# An antibody Fv against RelE, one mutation at a time

Our target is the addiction module toxin RelE from the Patescibacteria group.

Target sequence: MQVIITPRVLKQYNRLPKTEQVKIKKKLLMLEQYPQEGKKLSGEYSELHSLKAWPYRIIYFIDNRQRKVYIVTISHRQGVYK

Starting Fv, with heavy chain (HC) and light chain (LC) each numbered sequentially: VH: QVQLQESGPGLVKPSETLSLTCTVSGFLGDPNQWHWVRQAPGKGLEWLGVIDGDGNAYYNTPFTSRLTISVDTSKNQFSLKLSSVTAADTAVYYCARDVFLSIRHWGQGTLVTVSS VL: EIVLTQSPDFQSVTPKEKVTITCRASQSGDSHFHWYQQKPDQSPKLLIKHTDTLHSGIPSRFSGSGSGTDFTLTINSLEAEDAATYYCQQANVESSTFGQGTKLEIK

Every structure here is a computed model, and every binding outcome is a prediction rather than a measurement.

## CDR-H3 and CDR-H2

Let's begin with HC F100I. In the starting design, this CDR-H3 phenylalanine rests against the target's L48, F61, Y70 and V72. Predicted affinity after the mutation is sharply reduced. The mutant has no reliable bound position, so we have no new contacts to inspect. Those target residues form a largely hydrophobic patch, which a broad aromatic ring plausibly covers better than a compact, branched side chain. The starting design remains the current lead.

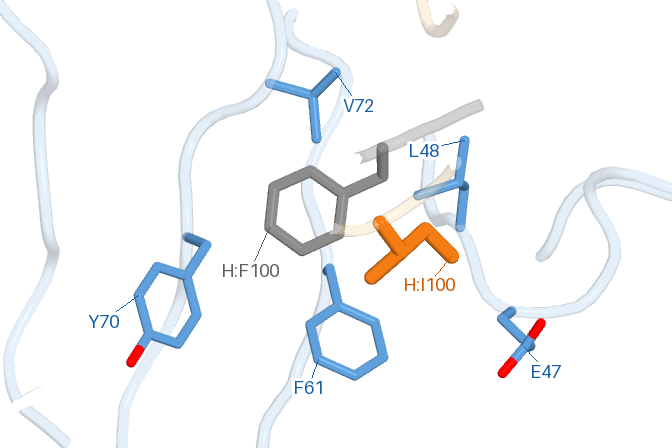
HC F100I is shown with the old side chain in gray, the new one in orange, and target E47, L48, F61, Y70 and V72 in blue. Here and below, any dashes link polar atoms that lie close in one sampled model; the text follows the consensus of the predictions, so the two can differ.

Next comes HC G53V, in CDR-H2, where the glycine makes no lasting contact with the target. For predicted binding, this is likely an improvement. The valine makes no lasting contact either, so contacts don't explain the gain. Perhaps replacing a flexible glycine steadies the loop that presents HC D52 to target R8. This mutant becomes the current lead.

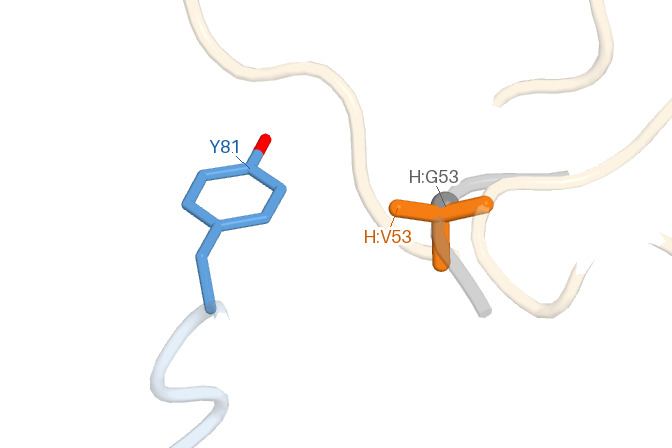
HC G53V is shown with target Y81.

## CDR-L3 and CDR-H1

Now take LC V93P. This CDR-L3 valine lies against target T6 and R8. In this model, the mutation appears to leave the antibody no better or worse at binding. Proline keeps T6 and lets go of R8, while LC T51 picks up a contact with target R65. The small changes may offset each other, and the valine stays.

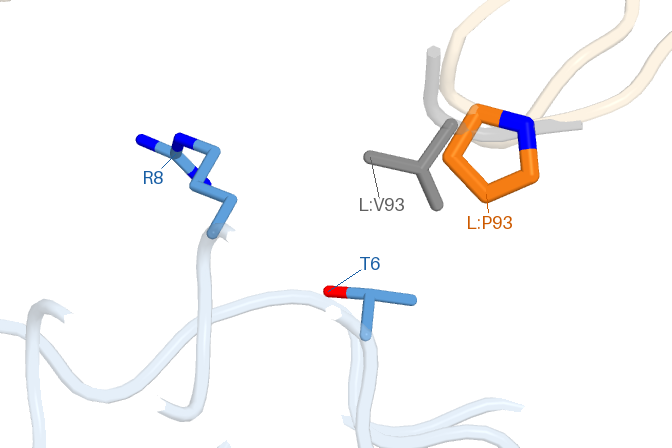
LC V93P is shown with target T6 and R8.

In CDR-H1, HC N32V replaces an asparagine that hydrogen-bonds to target Y45. Here is the call: predicted binding is essentially flat. The valine side chain cannot form that bond and only grazes Y45, which suggests that the bond adds little on balance. That is common when water can serve as an alternative partner. The current lead keeps its asparagine.

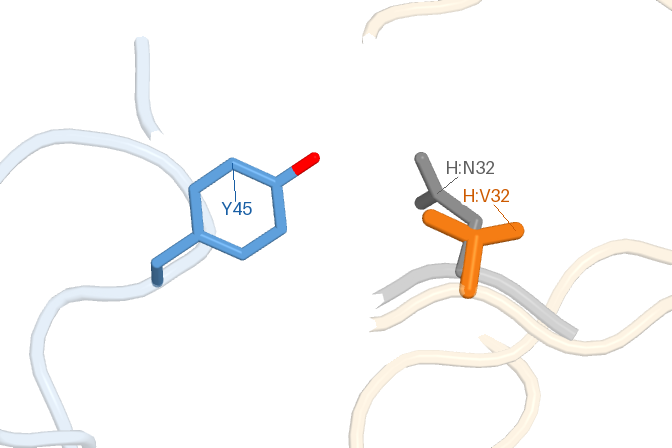
HC N32V is shown with target Y45.

## Around target F61 and R65

What about HC F100M? In the current lead, the ring contacts target F61, Y70 and V72. The predicted affinity with methionine trails that of the current lead. The mutant's placement on the target is too uncertain to assign contacts. Methionine is hydrophobic but flexible, and probably cannot reproduce the ring's flat face against the target's aromatic residues. We leave it behind.

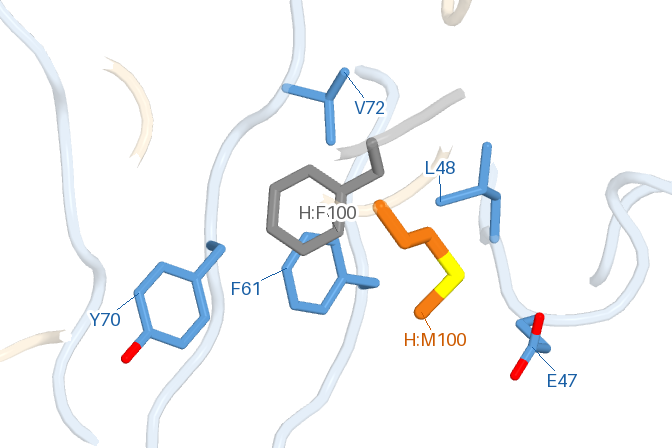
HC F100M is shown with target E47, L48, F61, Y70 and V72.

Over in CDR-L2, LC D52K changes an aspartate that forms a salt bridge with target R65. Computed affinity after this mutation is reduced. The lysine finds no stable partner on the target. The likely cost is the lost bridge, perhaps compounded by placing a positive charge near an arginine. The aspartate stays.

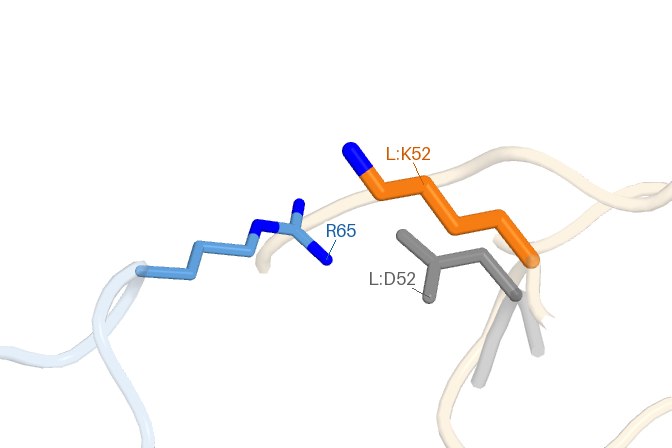
LC D52K is shown with target R65.

HC F100I now comes up with HC G53V in place, where the phenylalanine touches target F61, Y70 and V72. By prediction, it is likely a major setback. Again, no dependable bound arrangement emerges. Whatever the CDR-H2 valine contributes, it apparently cannot make up for the ring, and the current lead stands.

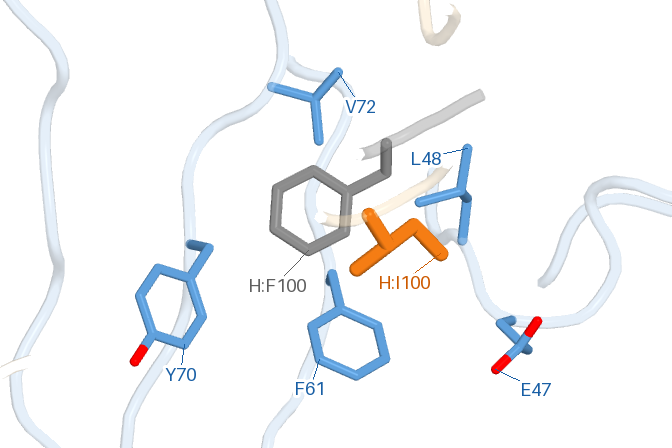
HC F100I is shown with target E47, L48, F61, Y70 and V72.

HC F100L puts leucine in place of that same ring, the one against target F61, Y70 and V72. In this model, it appears to leave the antibody far worse at binding, and the complex is too uncertain to describe. Leucine branches farther from the backbone than isoleucine, so the position of the branch is probably not the main problem. Both lack the ring's reach and flat surface. Phenylalanine stays.

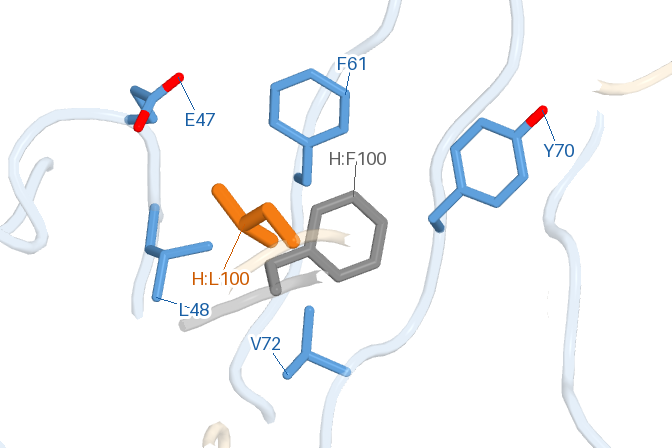
HC F100L is shown with target E47, L48, F61, Y70 and V72.

## Along CDR-H3, CDR-H1 and CDR-L3

Two positions earlier in CDR-H3 is HC D98A, at an aspartate with no persistent target contact. Here is the call: predicted binding is up. Alanine doesn't engage the target either, but in CDR-H2, HC D54 gains a salt bridge with target R8. The benefit looks indirect. Removing the charge may let the loops settle differently, or ease repulsion from the target's acidic E44 and E47. The current lead now carries HC G53V and HC D98A.

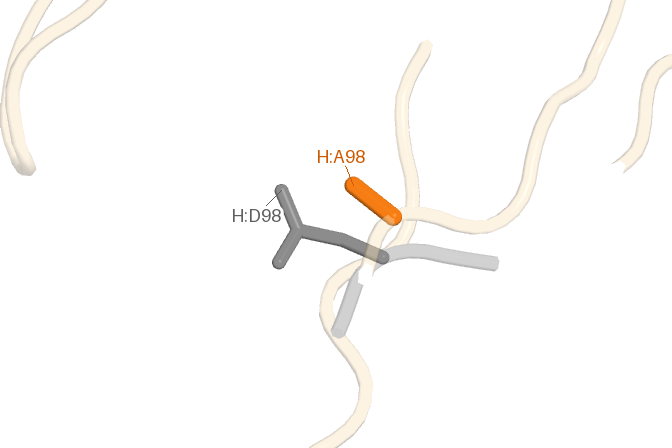
HC D98A is shown with no target residue near enough to draw.

Now consider HC G29N, at a CDR-H1 glycine that has no regular partner on the target. The expected affinity roughly equals that of the current lead. The asparagine finds no partner of its own, while HC F27 loses its packing against target Y81 and LC D30 loses its packing against target Y70. An unpaired amide seems to offer little in this setting, so the mutant is set aside.

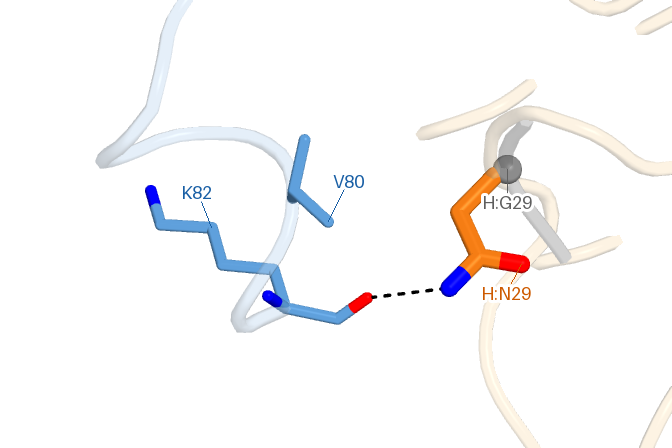
HC G29N is shown with target V80 and K82.

We return to LC V93P, with the valine now touching only target T6. Modeled affinity is about unchanged. Proline holds the same contact, and LC T51 again settles against target R65. Either small nonpolar residue seems adequate here, and the current lead retains valine.

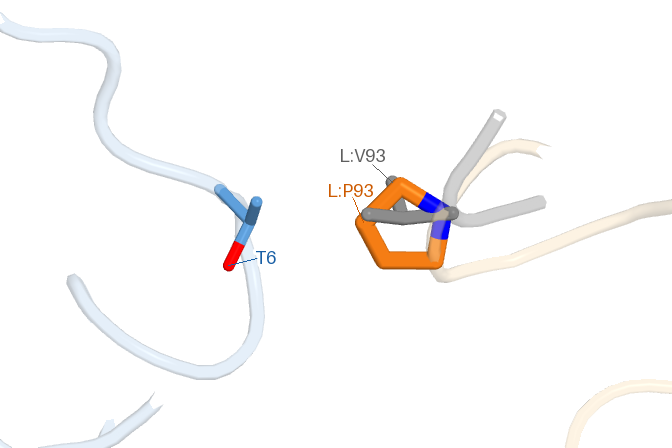
LC V93P is shown with target T6.

Then we have HC F100V. In the current lead, the ring lies against target L48, F61, Y70 and V72. The prediction is that valine is likely a large setback.

This time we can read the contacts. Valine touches target E47, L48 and F61, but no longer reaches Y70 or V72. Elsewhere, packing is lost between HC F27 and target Y81 and between HC N32 and target Y45, and HC R104 loses its hydrogen bond to the backbone of target E44. A reasonable inference is that the ring both spans the patch and helps seat the surrounding loops. It stays.

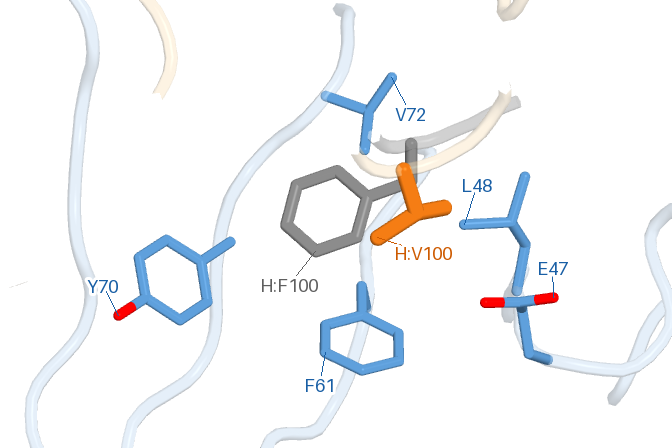
HC F100V is shown with target E47, L48, F61, Y70 and V72.

Back in CDR-H1, HC W34Y replaces a tryptophan that has no sustained contact with the target. In this model, the mutation appears to leave the antibody better at binding. Tyrosine has no such contact either, and HC F100 actually loses touch with target L48, so the contacts offer no explanation. A smaller aromatic residue might change how the loops are supported. HC W34Y joins the current lead.

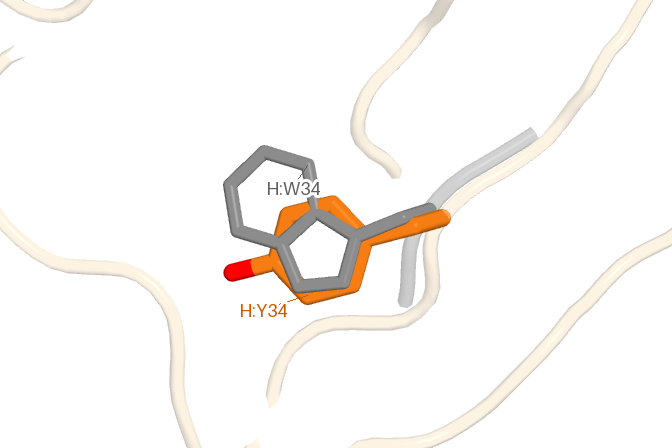
HC W34Y is shown with no target residue near enough to draw.

## Around target E44, Y45 and E47

Consider HC R104K. This CDR-H3 arginine hydrogen-bonds to the backbone of target E44 and forms a salt bridge with target E47. The call here is that computed binding is about flat. Lysine preserves both interactions, and LC K49 gains packing against target E47. A long, positively charged hydrogen-bond donor seems to be enough for this role. The arginine remains.

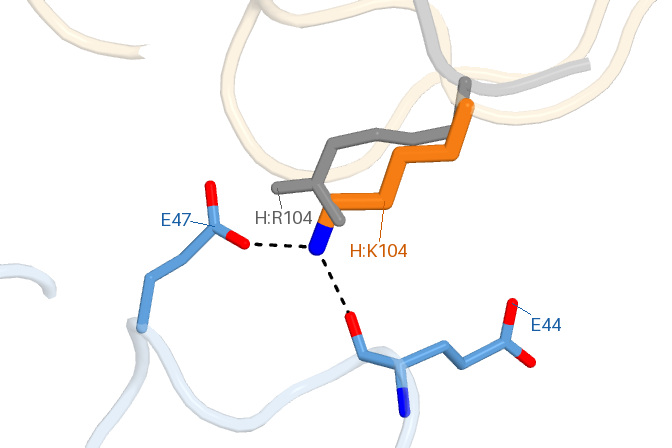
HC R104K is shown with target E44 and E47.

Here is HC G29N again, now alongside HC W34Y, with the glycine still making no lasting target contact. The predicted affinity of this mutant exceeds that of the current lead.

The asparagine now hydrogen-bonds to target Y45. HC D30 adds a backbone hydrogen bond with target R8, and HC D54 adds a hydrogen bond to target Q12, although HC P31 slips away from target L48. The only sequence difference from the earlier HC G29N mutant is HC W34Y, so the tyrosine may position CDR-H1 where the amide can find a partner. We carry HC G29N forward.

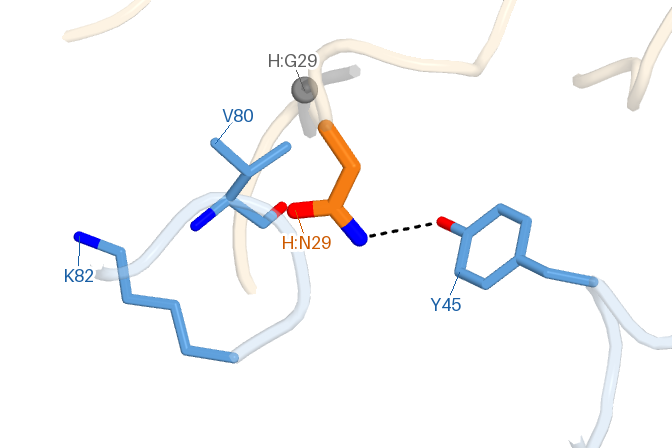
HC G29N is shown with target Y45, V80 and K82.

Now take HC R97H. This CDR-H3 arginine forms a salt bridge with target E44 and a hydrogen bond with target Y45. Predicted affinity after the mutation is greatly reduced.

Histidine keeps no stable hold on the target. The hydrogen bond from HC N29 to target Y45 goes too, and target R8 loses its backbone hydrogen bond with HC D30 and its packing with HC D52, though HC F100 regains target L48. Histidine is shorter and mostly uncharged at neutral pH, so it probably cannot supply an anchor on which other contacts depend. The arginine stays.

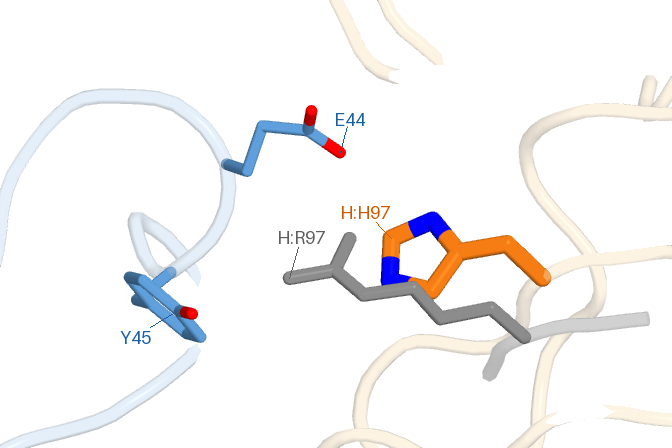
HC R97H is shown with target E44 and Y45.

## The whole interface

The best design overall carries HC G29N, HC W34Y, HC G53V and HC D98A. It is predicted to bind far better than the start, and its interface is modeled with confidence.

Its sequence is: VH: QVQLQESGPGLVKPSETLSLTCTVSGFLNDPNQYHWVRQAPGKGLEWLGVIDVDGNAYYNTPFTSRLTISVDTSKNQFSLKLSSVTAADTAVYYCARAVFLSIRHWGQGTLVTVSS VL: EIVLTQSPDFQSVTPKEKVTITCRASQSGDSHFHWYQQKPDQSPKLLIKHTDTLHSGIPSRFSGSGSGTDFTLTINSLEAEDAATYYCQQANVESSTFGQGTKLEIK

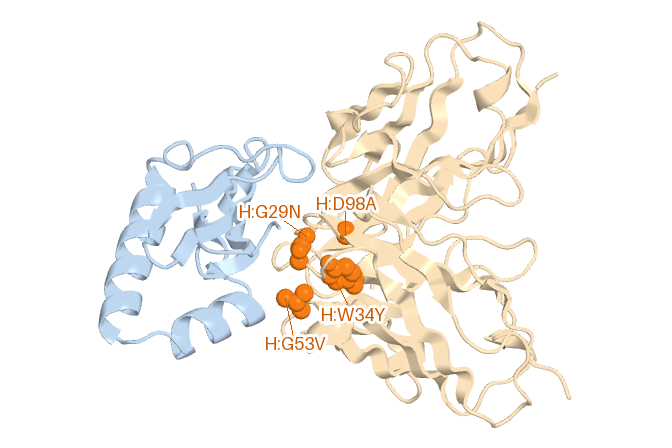
The final complex is shown with the target in pale blue, the antibody in pale orange, and the side chains that differ from the start as orange spheres.

So what does this target want? The predictions favor phenylalanine at HC 100, against target F61, Y70 and V72, and arginine at HC 97, engaging target E44 and Y45. At HC 104, either arginine or lysine can pair with target E47.

They also favor an acidic residue at LC 52, opposite target R65. The modeled interface repeats that logic, with HC D30, D52 and D54 around target R8 and LC D30 at target K68, although no mutant tests those pairs directly. HC 32 tolerates valine, and LC 93 tolerates proline.

The predicted gains come from positions that start without a lasting target contact. Valine is favored at HC 53, alanine at HC 98 and tyrosine at HC 34. With that tyrosine present, so is asparagine at HC 29, reaching target Y45.

As for what to avoid, the predictions argue against a positive charge at LC 52, histidine at HC 97, and trading the ring at HC 100 for methionine or, worse still, a branched aliphatic side chain.